# Fitting an antibody to a bacterial nucleotidyltransferase domain

The surface this antibody covers is made largely of loops, bordered by helices and strands. It mixes acidic and basic side chains with exposed backbone and a few hydrophobic patches. It belongs to a bacterial nucleotidyltransferase domain-containing protein, and the binder is an Fv, a pair of heavy and light variable domains.

Target sequence: MALEAPIDIDPRDWADVLRILREQMPGLEVWAFGSHARRAAKPYSDLDLALRTRQPLTLAQLASITDAFETSDLSIRVDVVDWAATSEAFRRIIERDRVVVQAAA

Starting antibody: VH: DVKLQESGGGLVQPGGSLKLSCAASGFTFSKYDFSWVRQTPEKRLEWVAYITYKRGSAYYPDTVKGRFTISRDNAKNTLYLQMNSLKEDTAMYYCARISFTGASGNILDVWGAGTTVTVSS VL: DIQMTQSPSSLSASLGGKVTITCKASQDILDILAWYQHKPGKGPRLLIHYASILQPGIPSRFSGSGSGRDYSFSISNLEPEDIATYYCLQYYSIDTFGGGTKLEIK

Folding the sequences together gives this model.
């Protein structure tokens, strides 16, 4: 079976995103939202990910996933949002566009 | 204290060249994208250049493409705008940082105070 | 490019009052709109993003609303420090700004 991204992203970048999510947030549901999820990204648009946490991430956990994306060979920035720490207003923005990119285990 | 400060503006003749600088402090410069935005004498704001942090890829509107070059020096925490073949480019030029917190969608969150470029014969 | 039509171009209001500024986009921008305050000698200051979400540290007397193509920005309980020019920005696609609204307090 061929891996195909459910969002508008370069396939090589997509493979790296999946690997990092699997390593950093195993078993956690993750959503994409924003321009990549809407298939309207500019060449320089960030990839926006919501980590469907039940409790806020520790500073160490957030730093770890942020560093993993920052030090990767990705061509674009990845911006991660901690769902448990996100306001109700912003959650509605995320839900409007959301695409599941890592399923819960 | 997050701070951006532009310099290098001045008076230049049509067809001339000028290089603007933007000095940054108070944050990790190398982790951010940046943009240049200008304010015309009519007080309109116009985007004129964008540079990514990871690969330094540059993007421009058609009005300046081929004449302007955005670049960055991460070791010096400095952003640049090289402007060539100046014509209807009189404006206040601002550098601005692109936010990546709060899933902002590439929004301009911090701006410098600007530097004036005047193209006149 | 998406065109942003901002109105009015200028307005005057009394201290303690309320003003409203509008921006209309040439197409649906899905609430992907920001509001900026610009004072002479300073860089623009981001007030609101995603049409209605206040930046940290911005007083709640600033607000934004709207959807689709039609967006509004309001300032209530006007204070002297609110004298400025205000701009909308759409960042749904390549950034484009509204024409600005100069606010004076009489």
């Amino acid at each position: 079976m061929a891996l195909e991204a459910p969002i508008d992203i370069d396939p090589r970048d997509w493979a790296d995103v999946l690997r990092i999510l699997r390593e950093q947030m195993p078993g956690l549901e993750v959503w994409a939202f924003g321009s990549h999820a809407r298939r309207a990204a500019k060449p320089y648009s960030d990839l926006d990910l919501a980590l469907r946490t039940r409790q806020p991430l520790t500073l160490a956990q957030l730093a770890s996933i942020t560093d993993a994306f920052e030090t990767s060979d990705l061509s674009i920035r990845v911006d991660v949002v901690d769902w448990a720490a996100t306001s109700e207003a912003f959650r509605r923005i995320i839900e409007r566009d959301r695409v599941v990119v890592q399923a819960a285990a | 204290d997050v701070k951006l400060q532009e310099s290098g503006g001045g008076l230049v003749q049509p067809g001339g060249s000028l290089k603007l600088s933007c000095a940054a402090s108070g944050f990790t410069f190398s982790k951010y994208d940046f943009s240049w935005v200008r304010q015309t004498p009519e007080k309109r704001l116009e985007w004129v250049a964008y540079i990514t942090y990871k690969r330094g890829s540059a993007y421009y509107p058609d009005t300046v493409k081929g004449r302007f070059t955005i670049s960055r020096d991460n070791a010096k925490n400095t952003l640049y705008l090289q402007m060539n073949s100046l014509k209807e480019d009189t404006a206040m030029y601002y550098c601005a940082r692109i936010s990546f917190t709060g899933a902002s969608g590439n929004i301009l969150d911090v701006w410098g105070a600007g530097t004036t470029v005047t193209v006149s014969s | 490019d998406i065109q942003m039509t901002q109105s009015p171009s200028s307005l005057s209001a009394s201290l303690g009052g309320k003003v409203t500024i509008t921006c209309k986009a040439s197409q649906d921008i899905l609430d992907i709109l920001a509001w900026y305050q610009h004072k002479p000698g300073k860089g623009p200051r981001l007030l609101i993003h995603y049409a209605s979400i206040l930046q940290p540290g911005i007083p709640s007397r600033f607000s934004g609303s709207g959807s689709g193509r039609d967006y509004s920005f309001s300032i209530s309980n006007l204070e002297p420090e609110d004298i400025a020019t205000y701009y909308c920005l759409q960042y749904y696609s390549i950034d484009t700004f509204g024409g600005g609204t100069k606010l004076e307090i009489k």

All structures and binding effects here are computed, and only experiments could confirm them.

Heavy-chain residues carry the prefix H:, light-chain residues L:, and target residues none. Numbering is sequential along each chain. Each design is built on the current lead, the best so far, and compared with it.

## 1. Across the heavy-chain loops

What happens with H:D33→Q in CDR-H1, H:Y53→D in CDR-H2 and H:T101→Y in CDR-H3?

Computed binding drops sharply, and no reliable complex emerges. Originally, H:D33 forms a salt bridge with R77 while lying near the like-charged D46. H:Y53 hydrogen-bonds to E70 and rests against E70 and R77, and H:T101 grazes D79. Losing the bridge or putting an acid beside E70 could each be costly.

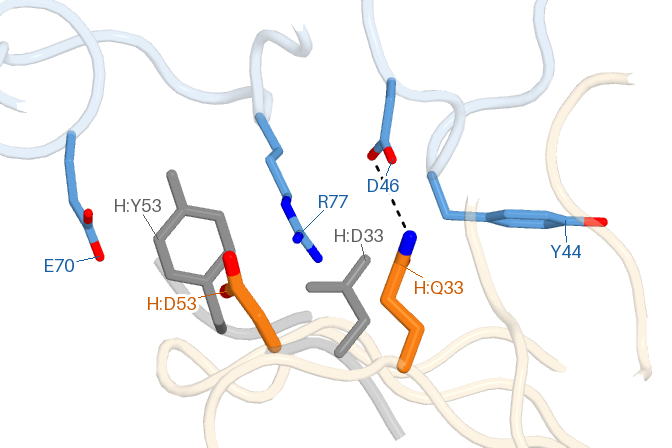
H:D33→Q and H:Y53→D near Y44, D46, E70 and R77, with old side chains gray, new ones orange and target residues blue. These views use one predicted model apiece and draw its polar contacts as dashes; the description keeps to bonds found in a majority of the models.

## 2. CDR-H1 and both third loops

How do H:Y32→M, H:F100→W and L:D95→T fare together?

They come out far behind in the prediction. In the current lead, H:F100 lies against R77, H:Y32 brushes it, and L:D95 pairs with K42. Threonine cannot keep that salt bridge and tryptophan may crowd R77, but the new arrangement is too uncertain to tell.

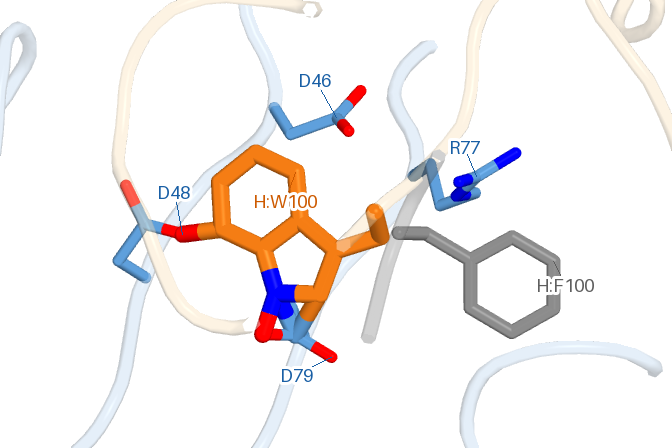
H:F100→W beside D46, D48, R77 and D79.

## 3. Within CDR-H3

What do H:F100→Q, H:A103→L and H:N106→K do?

Computed binding goes down. Glutamine only skims R77 and D79, where phenylalanine rested on R77. Leucine keeps alanine's contact with F90 and trades F33 for V81. Lysine exchanges asparagine's hydrogen bonds to D46 for a salt bridge, and also bonds to the Y44 backbone. The new charge pair apparently does not repay the losses.

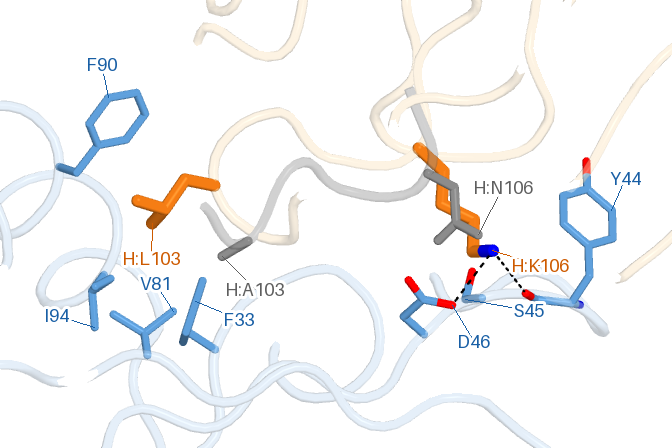
H:N106→K and H:A103→L among F33, Y44, D46, V81 and F90.

## 4. Along CDR-H3

Which way does the prediction move with H:G102→P, H:A103→R and H:N106→Q?

Computed binding goes up, and all three substitutions carry forward. Where glycine hardly reached D79 and V81, proline sits against both and F90, and may also stiffen the loop. Glutamine keeps the hydrogen bonds to the side chain and backbone of D46 and, being one carbon longer, reaches the Y44 backbone too. Arginine makes less contact than alanine did, only grazing S87 and F90. Proline and glutamine are the likelier contributors, though neither is tested alone.

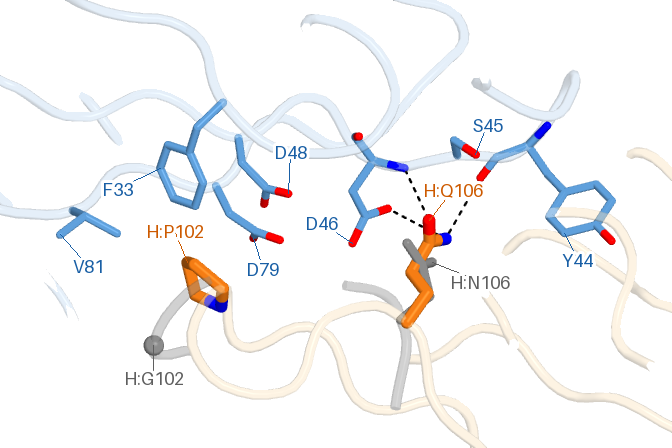
H:N106→Q and H:G102→P with Y44, S45, D46, D79 and V81.

## 5. CDR-H1, CDR-H2 and CDR-L1

What follows from H:K31→H, H:Y59→K and L:L30→S?

The design falls far behind in the prediction and lacks a dependable binding geometry. In the current lead, H:K31 pairs with E70, H:Y59 covers P43 and Y44, and L:L30 leans on R38. Giving up a full positive charge at the first site and nonpolar surface at the others plausibly weakens all three.

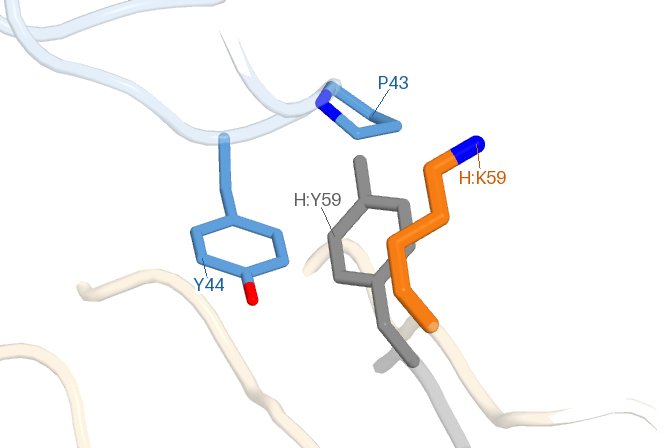
H:Y59→K next to P43 and Y44.

## 6. Three tyrosines

Does the antibody gain or lose with H:Y32→I in CDR-H1, H:Y50→R in CDR-H2 and L:Y50→W in CDR-L2?

It comes out behind in the prediction. Arginine still meets Y44 and tryptophan still meets I93, while isoleucine loses a faint contact with R77. Elsewhere some contacts appear, but hydrogen bonds from H:K31 to R77, H:K54 to L74 and H:Q106 to the D46 backbone vanish. The cost may lie in this wider rearrangement.

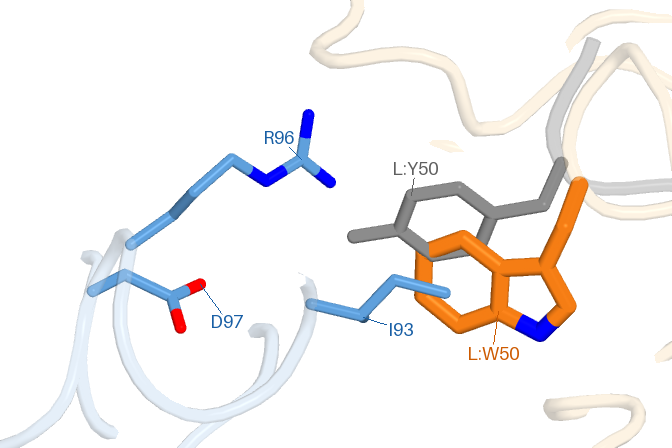
L:Y50→W near I93, R96 and D97.

## 7. Within CDR-L3

What is the effect of L:Y91→L with L:D95→G?

Computed binding goes down steeply, leaving the antibody's placement unclear. L:Y91 only brushes K42 beforehand, whereas L:D95 forms a salt bridge with it. Design 2 also removes this aspartate and fares as poorly, which suggests that it matters, although other substitutions accompany it both times.

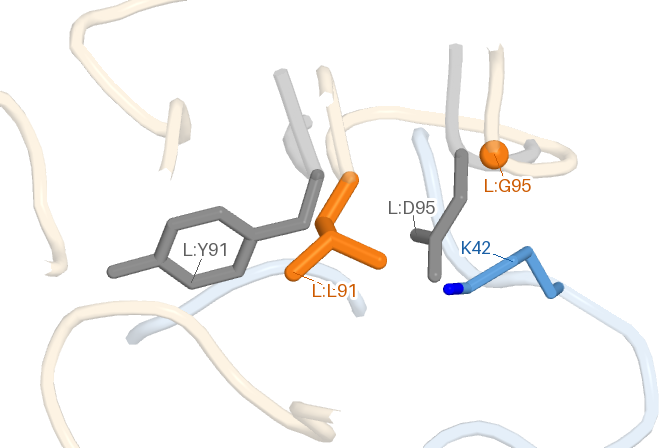
L:D95→G and L:Y91→L around K42.

## 8. CDR-H2, CDR-L1 and CDR-L3

Where do H:Y53→E, L:L30→M and L:Y92→R leave the design?

They leave it far behind in the prediction. Some new contacts look attractive: glutamate pairs with R77, and methionine touches R96 as well as R38. However, H:Y53's hydrogen bond to E70 and its ring packing are gone. L:Y92, which lay against R38 and A40, becomes a positive charge beside R38. Repulsion and lost packing probably outweigh the gains.

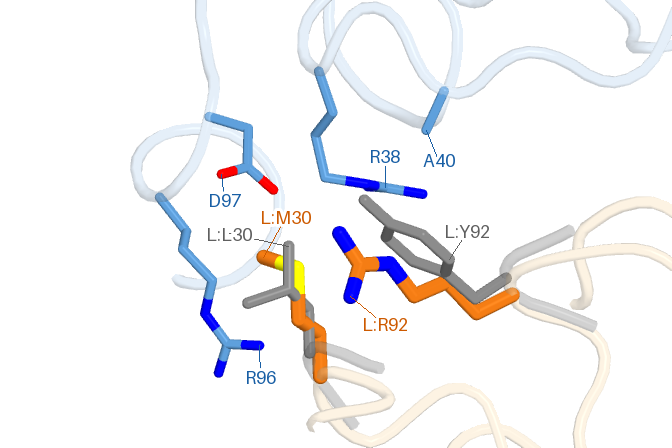
L:L30→M and L:Y92→R with R38, A40, R96 and D97.

## 9. CDR-H3 and CDR-L1

How does the complex respond to H:F100→K, H:Q106→R and L:I32→F?

Computed binding falls a long way, with no trustworthy structure to inspect. Lysine replaces the ring against R77 and may repel that residue. Arginine may be too long for glutamine's hydrogen bonds to Y44 and D46. L:I32 scarcely reached R38, so its part is hard to judge.

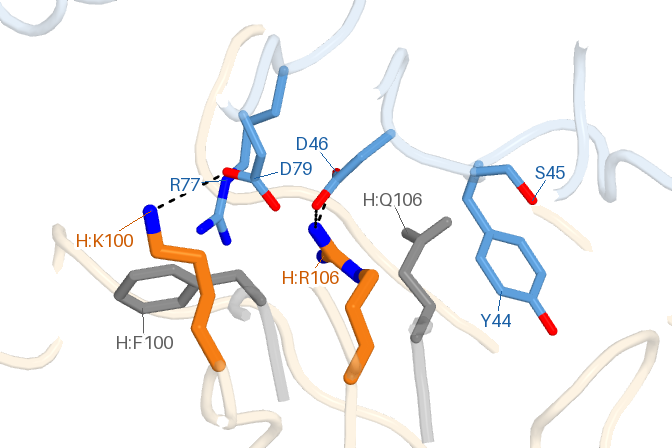
H:Q106→R and H:F100→K near Y44, S45, D46, R77 and D79.

## 10. CDR-H1, CDR-H2 and CDR-L3

What comes of H:K31→M, H:R55→K and L:Y92→E?

This design comes out ahead in the prediction and becomes the current lead. L:E92 replaces tyrosine's packing with a salt bridge to R38. Together with the arginine in design 8, this suggests that the site favors negative charge, though neither design isolates it. H:M31 gives up a salt bridge to E70 but still lies against it and keeps its own backbone bond to R77. H:K55, like arginine, bonds to the D73 backbone and touches S75.

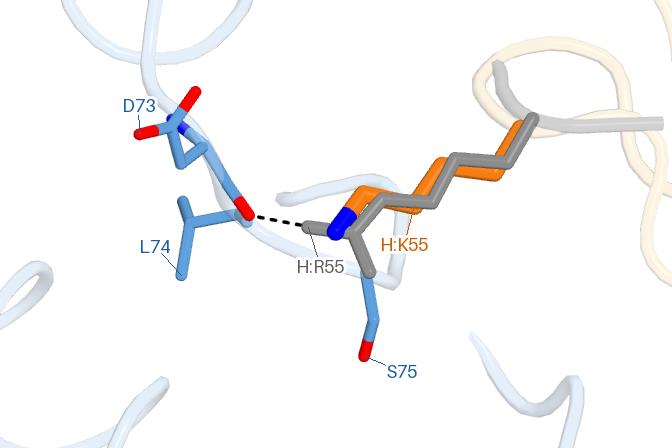
H:R55→K alongside D73, L74 and S75.

## 11. Tyrosines in CDR-H1 and CDR-H2

How does H:Y32→M with H:Y53→F compare?

Computed binding goes down. Methionine loses a glancing contact with R77, while phenylalanine rests on R77 just as tyrosine did. These contacts explain little. The missing hydroxyl could matter, since it bonds to E70 in some other models, though not in the current lead.

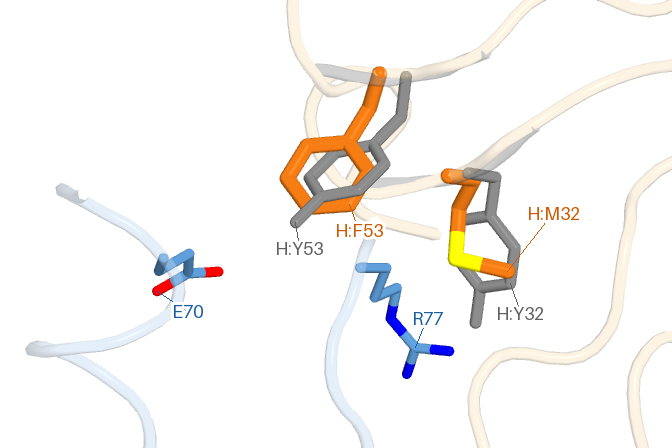
H:Y53→F and H:Y32→M near E70 and R77.

## 12. CDR-H3 and CDR-L3

What if the substitutions are H:R103→S, H:Q106→N and L:S93→T?

The prediction puts this design behind. Arginine rests on F90 in the current lead, and serine hardly reaches it. Asparagine keeps both hydrogen bonds to D46 but loses the Y44 backbone and S45, consistent with glutamine's length being useful. Threonine preserves the backbone bond to K42.

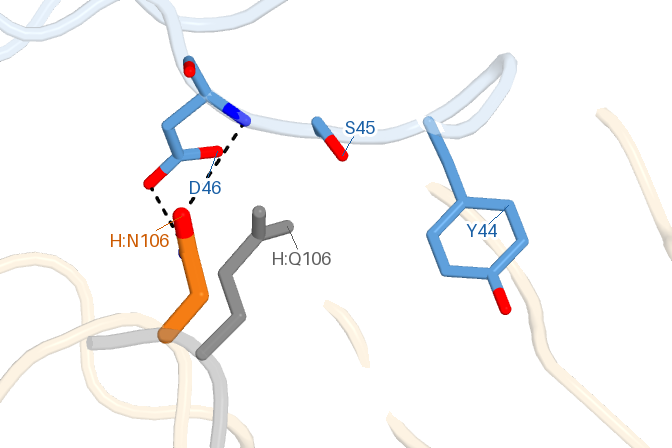
H:Q106→N beside Y44, S45 and D46.

## 13. Within CDR-H2

What do H:Y50→F and H:K55→R bring?

Computed binding goes down. Phenylalanine still lies on Y44, arginine repeats lysine's contacts with D73 and S75, and H:K54 even gains packing against L74. The contacts do not account for the decline.

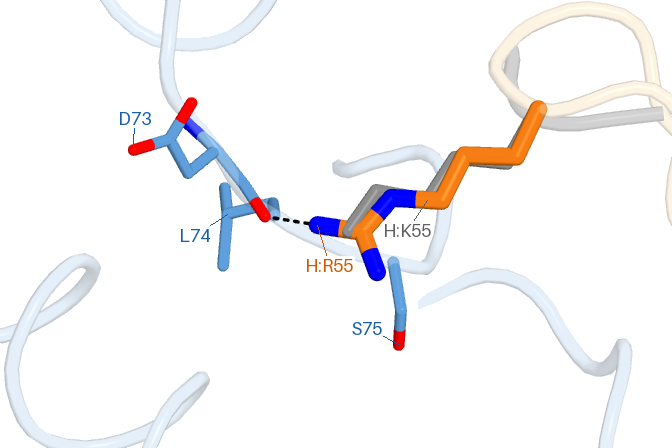
H:K55→R alongside D73, L74 and S75.

## 14. Hydrophobic side chains in the heavy loops

How do H:D33→L, H:Y59→F and H:R103→F perform?

They land far behind in the prediction, without a well-defined complex. In the current lead, H:Y59 covers P43 and Y44, H:R103 meets F90, and H:D33 sits near the like-charged D46. Removing that apparent repulsion does not rescue the combination, perhaps because leucine suits such polar surroundings poorly.

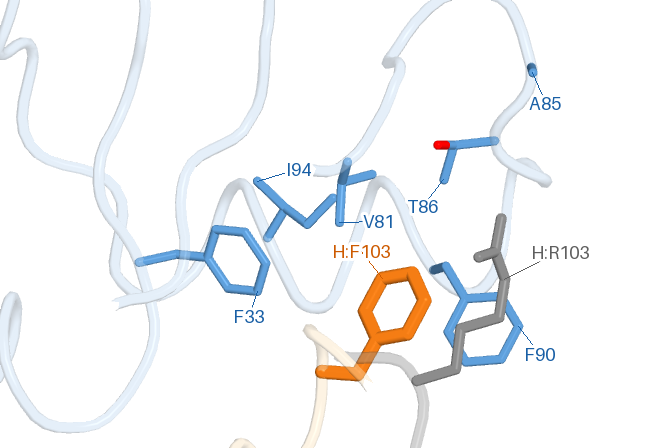
H:R103→F among F33, V81, A85, T86, F90 and I94.

## 15. CDR-H1, CDR-H3 and CDR-L2

What results from H:D33→S, H:R103→D and L:Y50→F?

Computed binding goes far down, and the new contacts cannot be read reliably. The original residues lie near D46, against F90 and against I93, respectively. Glutamine, leucine and serine at H:33 have all accompanied large declines, so the aspartate may be useful, possibly through the attraction to R77 seen at the start.

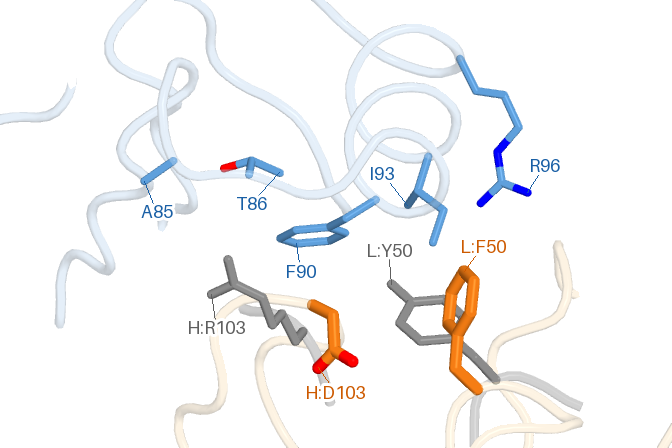
H:R103→D and L:Y50→F with A85, T86, F90, I93 and R96.

## 16. Smaller side chains in both third loops

What happens with H:T101→S and L:S93→G?

Computed binding goes up, and both substitutions are kept. Neither threonine nor serine at H:101 holds a steady target contact, and glycine retains serine's backbone bond to K42. Nearby, the L:Y91 backbone gains a bond to K42, while bonds from H:K54 to L74 and L:L30 to R96 disappear. Glycine's flexibility may let CDR-L3 settle around K42, but the two substitutions cannot be separated.

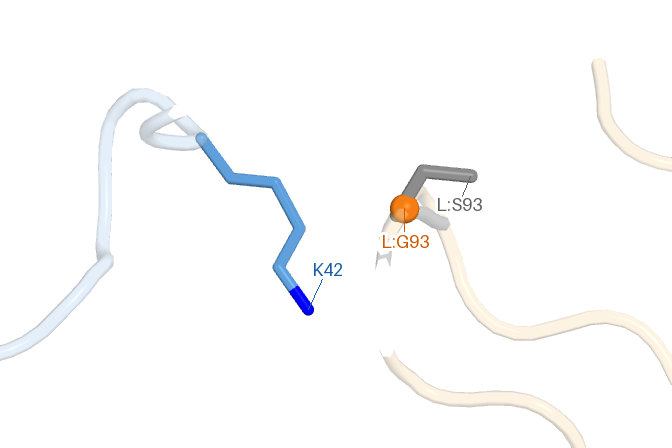
L:S93→G next to K42.

## What the predictions favor

Design 16 is the best overall, far ahead of the starting antibody in computed binding. It combines H:K31→M, H:R55→K, H:T101→S, H:G102→P, H:A103→R, H:N106→Q, L:Y92→E and L:S93→G.

Final antibody: VH: DVKLQESGGGLVQPGGSLKLSCAASGFTFSMYDFSWVRQTPEKRLEWVAYITYKKGSAYYPDTVKGRFTISRDNAKNTLYLQMNSLKEDTAMYYCARISFSPRSGQILDVWGAGTTVTVSS VL: DIQMTQSPSSLSASLGGKVTITCKASQDILDILAWYQHKPGKGPRLLIHYASILQPGIPSRFSGSGSGRDYSFSISNLEPEDIATYYCLQYEGIDTFGGGTKLEIK

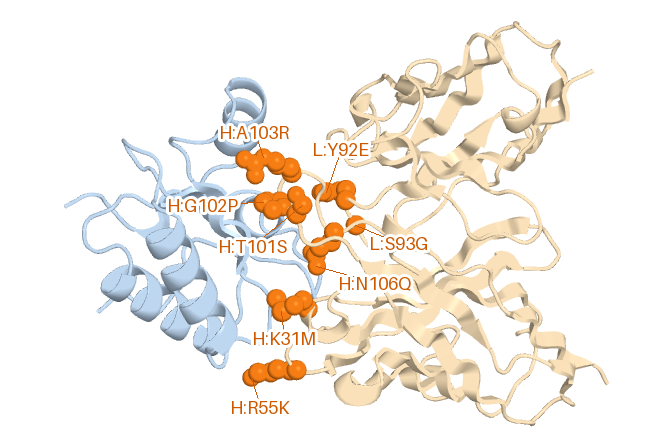
The whole final complex, with the target pale blue, the binder pale orange and side chains that differ from the start as orange spheres.

The predictions favor aromatic rings at two places: H:Y53 and H:F100 against R77, and H:Y50 and H:Y59 against Y44. They also favor hydrogen-bond donors that reach the target's exposed backbone: glutamine at H:106 for Y44 and D46, and lysines at H:54 and H:55 for the stretch from F69 to D73. A compact proline at H:102 covers D79 and V81, while H:R103 rests on F90. On the light chain, the preferred pattern is an acid at L:92 facing R38, with glycine at L:93 in a loop whose backbone holds K42.

The same predictions argue against positive charge at H:100, H:106 or L:92, acids at H:53, and replacing interface tyrosines, even with phenylalanine. They also support keeping H:D33 and L:D95, although neither forms a salt bridge in the final model. Because every design changes several residues, each of these preferences remains an inference.